# Shaping a minibinder for the nickel-binding domain of NikR

A histidine, able both to hydrogen bond and to pack against rings, sits on an exposed strand of the target, the C-terminal nickel-binding domain of transcription factor NikR from an unclassified Elusimicrobiota bacterium. All structures and binding effects here are computed, not measured, and may be mistaken.

Target: MNMKNAPLDRFTVCLEQGLLARLDEISAERGYPSRSQAMADFIRRALVKKEWKGGRDCAGTISIVYDPADSRPGRGVEKLVGAHAKSVLSVQSHPLRGGKTLCTATVTGRPAELQRLADALRALKGVTHGSFSIISPL

Starting binder, 67 residues: GITIILRVDADEPLDDLSYAVLRQTLAFFRAEARDDEGVLIVPVKLRRVNGVLFSRSTPRRDPRAAQ

Predicted complex (target, then binder):
């Protein structure tokens, strides 16, 4: 029944040399059968994320990585979580083999508010990496 | 293979969220230690502050820390 017969859009892009080869590597790793399929999936994922940012409460995960020898990131996390306690269910800290700490917050709330918390956590002094993922609507 | 034991120190009785966090902690260390053998003891401190559950896993890097 599903008749995916809508006309296809065609366009030309100019990419930095070598970037297309990287896309092909990712496509193979993820099992995409073509560049078009890979790009369509990336676009669909971005659109889903945009829809959730404008929509209802959601659940998600905010993760950061920092060097535990510096006590400042841990204190910053506690301070920010306290300021956003209604949106935070839990905060988990795990040591990584490389000597860094992975700190993951399970969060709920409006996507824009959660993005602000994620940005603040990522901006803490001593944080080297960070991510925010929306997992599901509430 | 690896056996992982969580040593939990909690300031409140464990609820559904606490167990979910502990399951995630166990899964994390299983994935990280999948090629290791023996027993890994992971101290886990659970504290609740203003409704937020904090979970801290301490690496067992120094045998003296297990005393």
């Amino acid at each position: 029944m599903n008749m995916k017969n809508a006309p296809l859009d065609r366009f030309t892009v100019c990419l930095e040399q070598g970037l297309l080869a990287r896309l092909d590597e990712i496509s193979a790793e993820r099992g995409y059968p073509s560049r078009s399929q890979a790009m369509a999936d990336f676009i669909r994922r971005a659109l889903v994320k945009k829809e959730w940012k404008g929509g209802r409460d959601c659940a998600g995960t905010i993760s950061i990585v920092y060097d535990p020898a510096d006590s400042r990131p841990g204190r910053g996390v506690e301070k920010l979580v306290g300021a956003h306690a209604k949106s935070v269910l839990s905060v988990q800290s795990h040591p990584l083999r490389g000597g860094k700490t992975l700190c993951t917050a399970t969060v709920t709330g409006r996507p824009a508010e959660l993005q602000r918390l994620a940005d603040a956590l990522r901006a803490l002094k001593g944080v080297t990496h960070g991510s925010f993922s929306i997992i599901s609507p509430l | 293979g690896i056996t992982i034991i969580l040593r939990v120190d909690a300031d409140e009785p464990l609820d559904d969220l606490s167990y979910a966090v502990l399951r995630q902690t166990l899964a994390f260390f299983r994935a990280e230690a999948r090629d290791d053998e023996g027993v890994l003891i992971v101290p886990v401190k659970l504290r609740r502050v203003n409704g937020v559950l904090f979970s801290r896993s301490t690496p067992r890097r120094d045998p003296r820390a297990a005393q």

The binder's third strand pairs with target L89 to S93, while its helix covers target Q92 and H94 and reaches R97. Each mutant is made from the current lead and compared with it.

## F54W

Binder F54, on the pairing strand, packs against target V81 and V91. Is F54W predicted to be affinity-enhancing, affinity-reducing or neutral?

Affinity-enhancing, and it becomes the current lead. Tryptophan keeps both contacts and adds target V77 and E78, so its larger ring probably covers more of the surface between helix and strand.

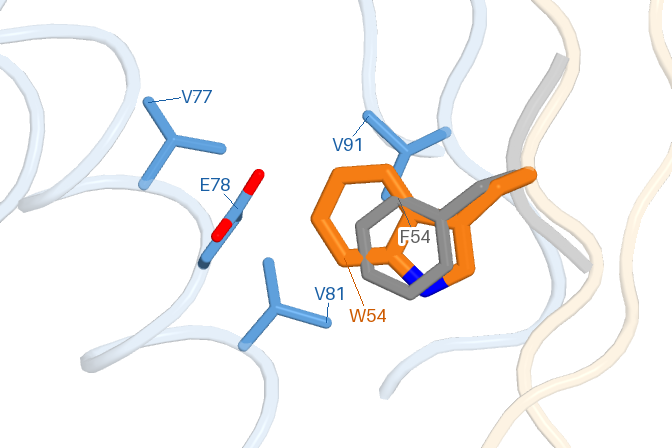
F54W with target V77, E78, V81 and V91; close-ups show old side chains gray, new ones orange and target residues blue. The close-ups each come from a single predicted structure, whose polar contacts are dashed; the text goes by what most predictions agree on, which may be fewer bonds.

## V21T, Q24H, E32Q and R56D

On the binder helix, V21 packs on target Q92, Q24 hydrogen bonds to it, and E32 packs and bonds with target R97. Binder R56 grazes target S93. Which way does predicted binding move?

Downward. T21, H24 and D56 keep similar contacts, but Q32 only brushes target P95, L96 and R97. That loosening may outweigh contacts gained elsewhere, though no change is isolated.

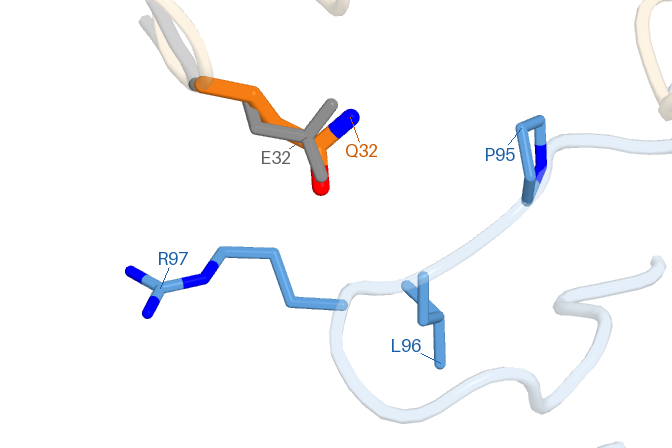
E32Q with target P95, L96 and R97.

## F28M, E32Y, V52L and L53M

Binder F28 lies on target H94 and L96, and E32 on R97. On the pairing strand, V52 nestles among target V81, A85, V88 and S90, and L53 makes backbone bonds to target L89 and V91. Are these changes a predicted improvement or a liability?

A severe liability. No reliable complex emerges, and with both helix and strand altered, this mutant alone cannot show why.

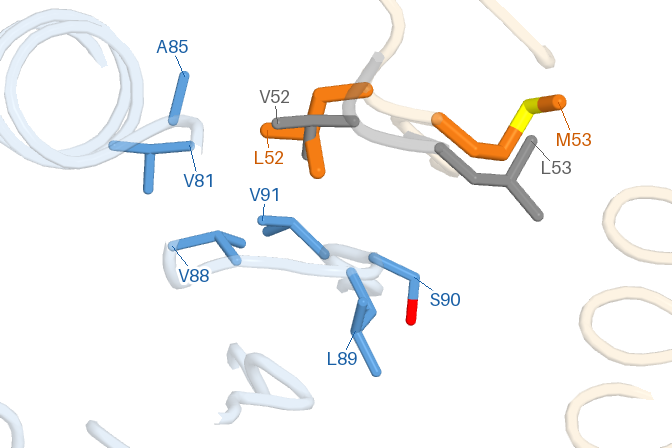
V52L and L53M with target V81, A85 and V88 to V91.

## V52L

Suppose you are considering ordering a mutant that changes only V52, the valine against target V81, A85, V88 and S90. Should you expect better or worse binding?

Far worse, with no dependable docking. Leucine is longer and lacks valine's strand-favoring branch near the backbone, so it probably fits poorly. This change could by itself explain the previous result.

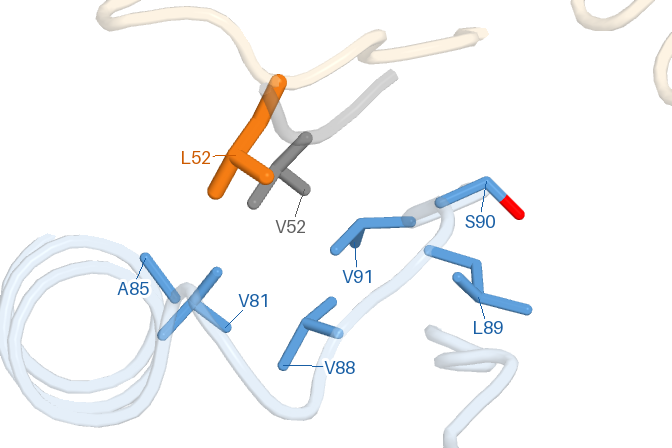
V52L with target V81, A85 and V88 to V91.

## N50M

Binder N50, in a loop, skims target A85. How would you classify the predicted effect of N50M on affinity?

Neutral, so the current lead stays. Methionine also skims A85, apparently finding nowhere to bury itself.

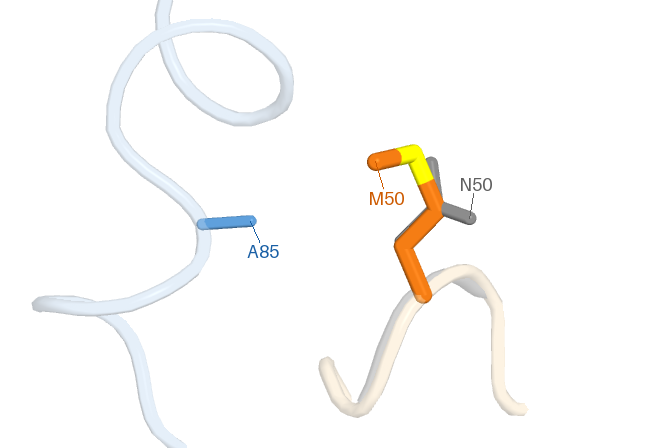
N50M with target A85.

## P43N

Binder P43, in the second strand, has no lasting target contact. In which direction does P43N move computed binding?

Upward, making this the current lead. Asparagine makes no lasting contact either, so the interface does not explain the gain. Restoring the backbone NH that proline lacks might steady the binder's sheet.

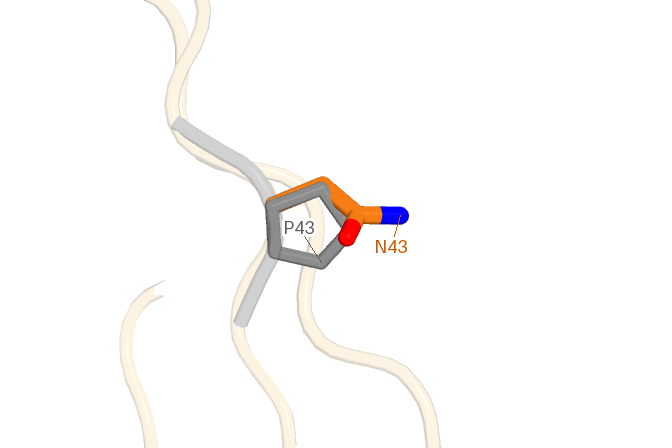
P43N, with no target residue near enough to draw.

## S55T

Binder S55 makes backbone bonds to target V91 and S93 and packs on Q92. Does S55T improve modelled binding, or is it a liability?

It is a liability. The same contacts remain, leaving the cause unclear, though the extra methyl may crowd this spot.

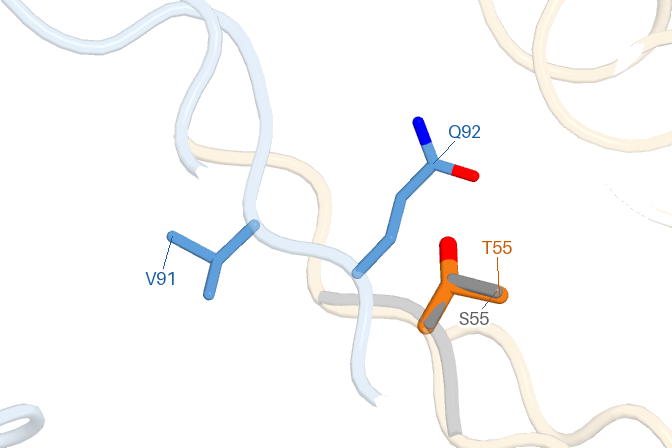
S55T with target V91 and Q92.

## S55K

Lysine now replaces that serine beside target V91, Q92 and S93. If you ordered this mutant, would you expect it to bind better or worse?

Worse. K55 adds hydrogen bonds to target H94 and the S93 backbone, but binder T25 loses its packing on H94. Both replacements are larger than serine, suggesting that space is limited.

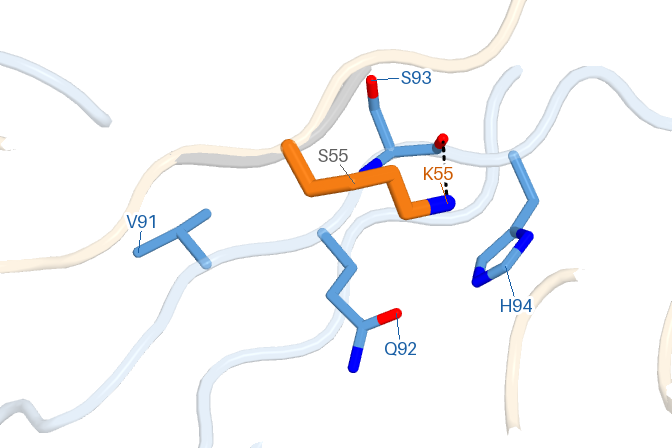
S55K with target V91 to H94.

## F28S, V52Y, L53D and W54I

Binder F28 covers target H94 and L96, V52 and W54 meet the target helix around V81, and L53 pairs with the target strand. Is this mutant predicted to enhance affinity, reduce it or leave it alone?

To reduce it sharply, with no credible bound arrangement. Losing two rings, enlarging position 52 and charging position 53 could each contribute.

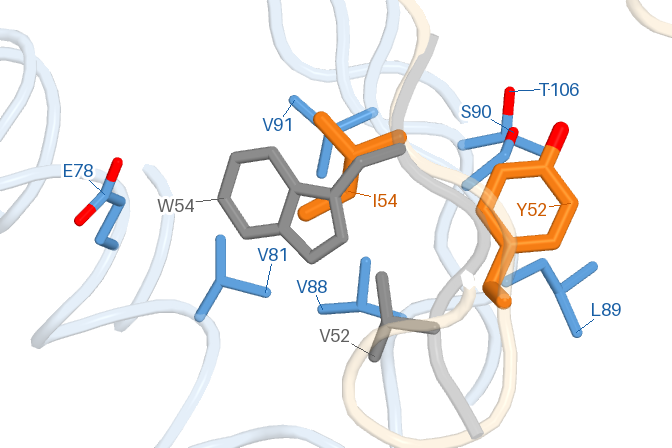
V52Y and W54I, overlaid on the earlier design's pose, with target E78, V81, V88 to V91 and T106.

## L46M

Binder L46, in the second strand, makes no regular contact with the target. Where does predicted binding go with L46M?

It stays about flat, and the change is not kept. Methionine is similarly hydrophobic and also stays off the target.

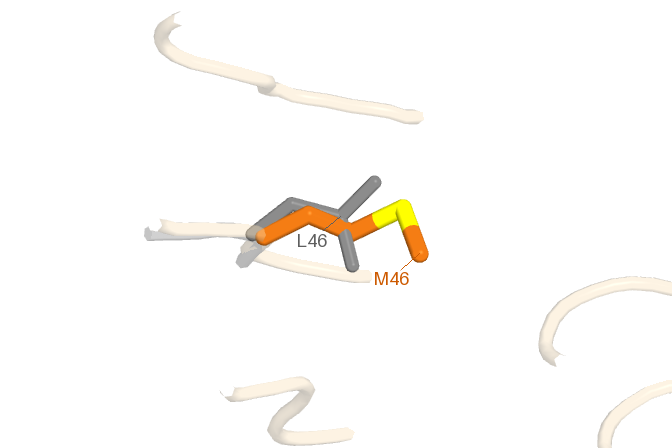
L46M, with no target residue within drawing range.

## D36E

Binder D36, in a loop, forms a salt bridge with target R97. Is D36E expected to help or hurt binding?

Neither, and D36 stays. Glutamate keeps the bridge, suggesting that either acid can reach the flexible arginine.

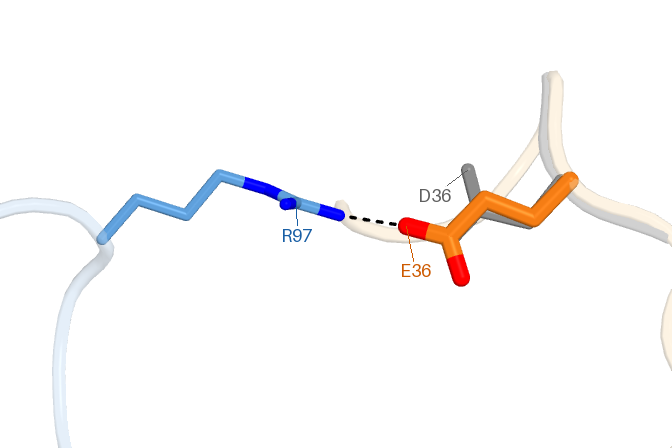
D36E with target R97.

## R56Q

Binder R56, on the pairing strand, only grazes target S93. Before ordering R56Q, would you predict better or worse binding?

About the same, so R56 remains. Glutamine grazes S93 too, and the positive charge seems dispensable.

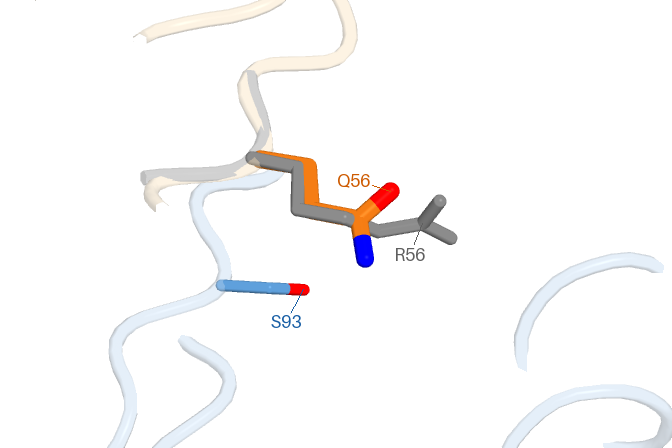
R56Q with target S93.

## F28Y, F29M, A33L and V52P

On the binder helix, F28 packs on target H94 and L96, while F29 and A33 brush target H94 and R97 respectively. Binder V52 sits against target V81, A85, V88 and S90. How would you classify the predicted effect on affinity?

Strongly affinity-reducing, with no trustworthy pose. Proline could distort the pairing strand at a position already shown to be sensitive, but the helix changes may contribute.

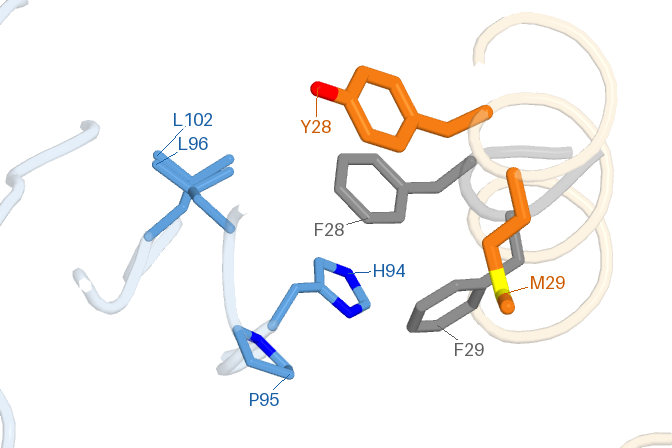
F28Y and F29M, overlaid on the earlier design's pose, with target H94, P95, L96 and L102.

## F29H, A31E, E32Q and L46M

Binder F29 brushes target H94 and E32 packs on target R97, while A31 and L46 make no steady contact. Which way does modelled binding move?

Upward, and all four changes enter the current lead. H29 packs on target P95. Q32 packs on target L96 and R97 and hydrogen bonds to the backbone of P95 and R97, which suits an amide able to both donate and accept. E31 and M46 stay off the target.

No single change earns the credit. E32Q made only faint contacts in an earlier mutant, so its fit probably depends on its neighbors.

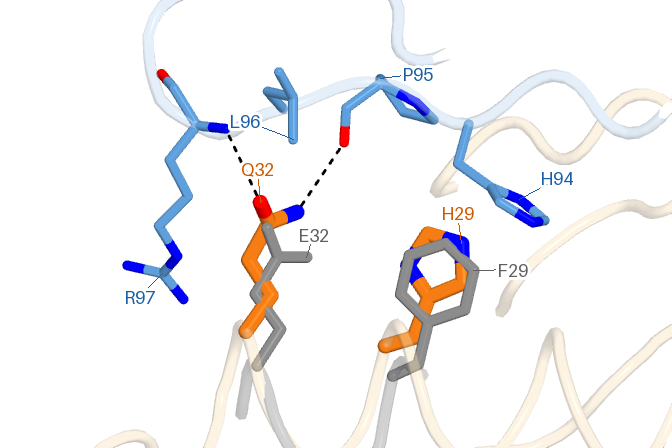
E32Q and F29H with target H94 to R97.

## S57I

Binder S57 pairs with the backbone of target S93 and hydrogen bonds to H94. Is S57I a predicted improvement or a liability?

A major liability. Isoleucine keeps the pairing but only packs on H94. Binder T25 and F28 lose contact with that histidine, and Q24 loses its bond to target Q92, suggesting that the added bulk pushes the binder helix away.

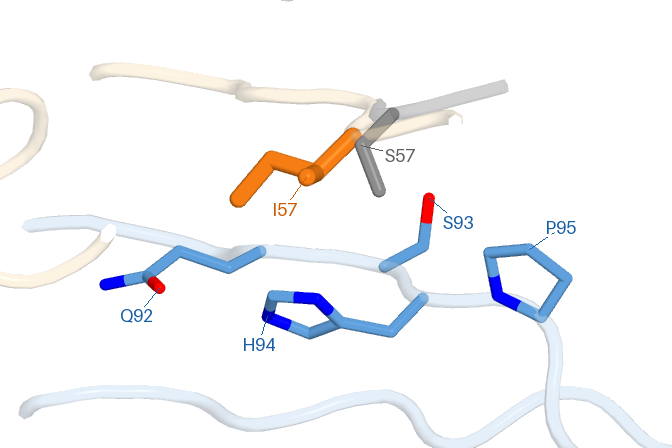
S57I with target Q92 to P95.

## Q32N, R47Q, N50D and R56L

Binder Q32 holds target P95 to R97, R47 and N50 skim target E78 and A85 respectively, and R56 now packs on target S93. If you ordered this mutant, should you expect better or worse binding?

Worse. N32 retains only a bond from its backbone to R97, and Q47 loses touch, while D50 and L56 keep their contacts. Asparagine's shorter reach is a plausible cause, though not tested alone.

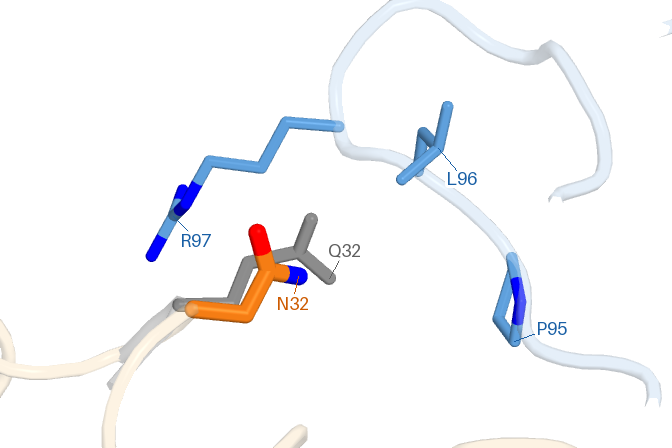
Q32N with target P95, L96 and R97.

## F28W, H29F, Q32H and D36M

Binder F28 packs on target H94, L96 and L102, H29 on P95, and Q32 along P95 to R97, while D36 bridges to R97. Is the predicted effect affinity-enhancing, affinity-reducing or neutral?

Affinity-reducing. W28 keeps its packing, but F29 leaves P95, H32 keeps just its backbone bond, and M36 cannot form a salt bridge. Together these losses probably loosen the hold around R97.

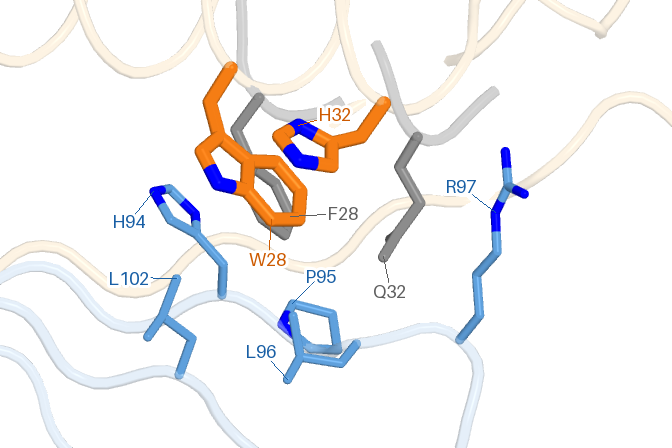
F28W and Q32H with target H94 to R97 and L102.

## Q32L, D36N, V52A and L53Q

Binder Q32 and D36 engage target R97, while V52 packs near target V81 and L53 pairs with target L89 and V91. In which direction does computed binding move?

Steeply downward, without a convincing complex. Removing an amide and a charge at one end while shrinking the valine at the other may undo both anchors.

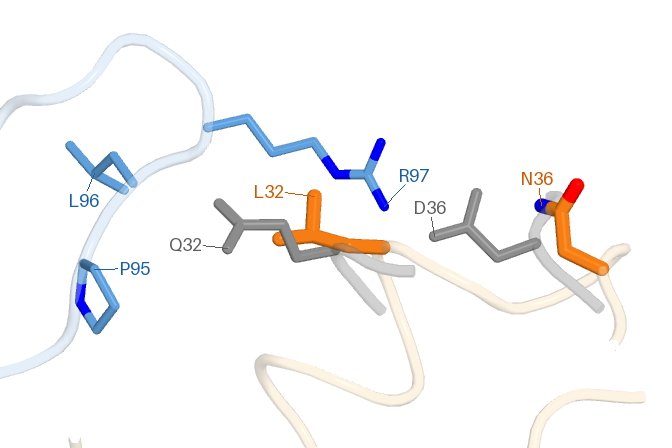
Q32L and D36N, overlaid on the earlier design's pose, with target P95, L96 and R97.

## R56E

Binder R56 packs on target S93. Does reversing its charge improve predicted binding, or is it a liability?

Neither, and the current lead stands. Glutamate packs on S93 as well, again suggesting that charge matters little here.

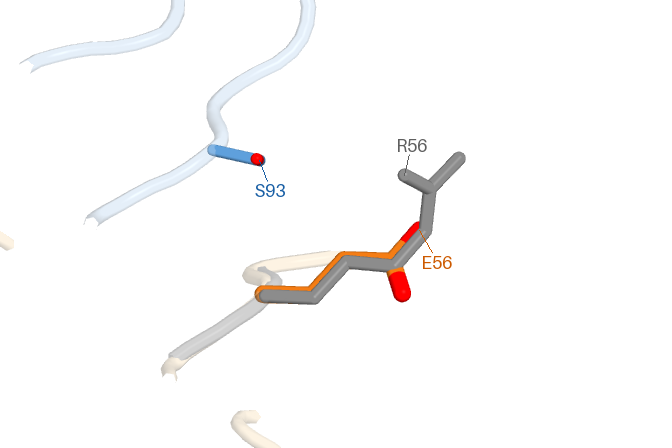
R56E with target S93.

## What this target wants

The best design carries F29H, A31E, E32Q, P43N, L46M and F54W. It is predicted to bind far better than the start, with a confidently modelled interface.

Final binder: GITIILRVDADEPLDDLSYAVLRQTLAFHREQARDDEGVLIVNVKMRRVNGVLWSRSTPRRDPRAAQ

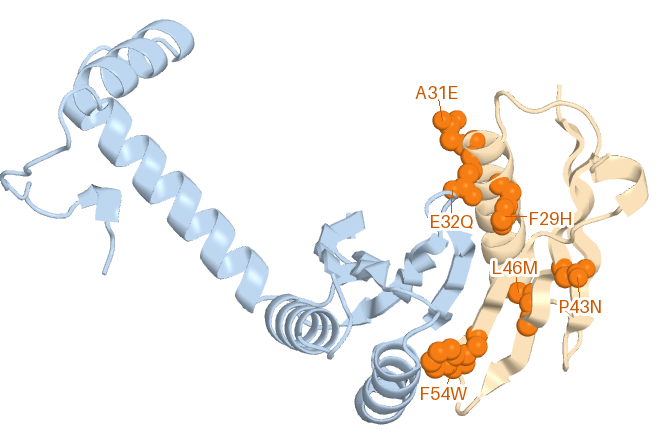
The final complex, with the target pale blue, the binder pale orange and side chains differing from the start as orange spheres.

The predictions favor a binder strand whose positions 53, 55 and 57 pair with the backbone of target L89 to S93. Along it, they prefer valine at 52, tryptophan at 54 against target V77, E78, V81 and V91, and small serines at 55 and 57, the latter bonding to target H94.

On the binder helix, the favored design keeps V21 and Q24 at target Q92, T25 and an aromatic ring at 28 over target H94, and H29 with Q32 along target P95 to R97. Either acid at binder position 36 serves R97. Away from the interface, asparagine is preferred to proline at 43, while 46, 50 and 56 tolerate the single changes tried.

The predictions argue against enlarging either serine, against stripping the polar contacts around target R97, and against replacing binder V52, since every mutant that does so loses a reliable pose.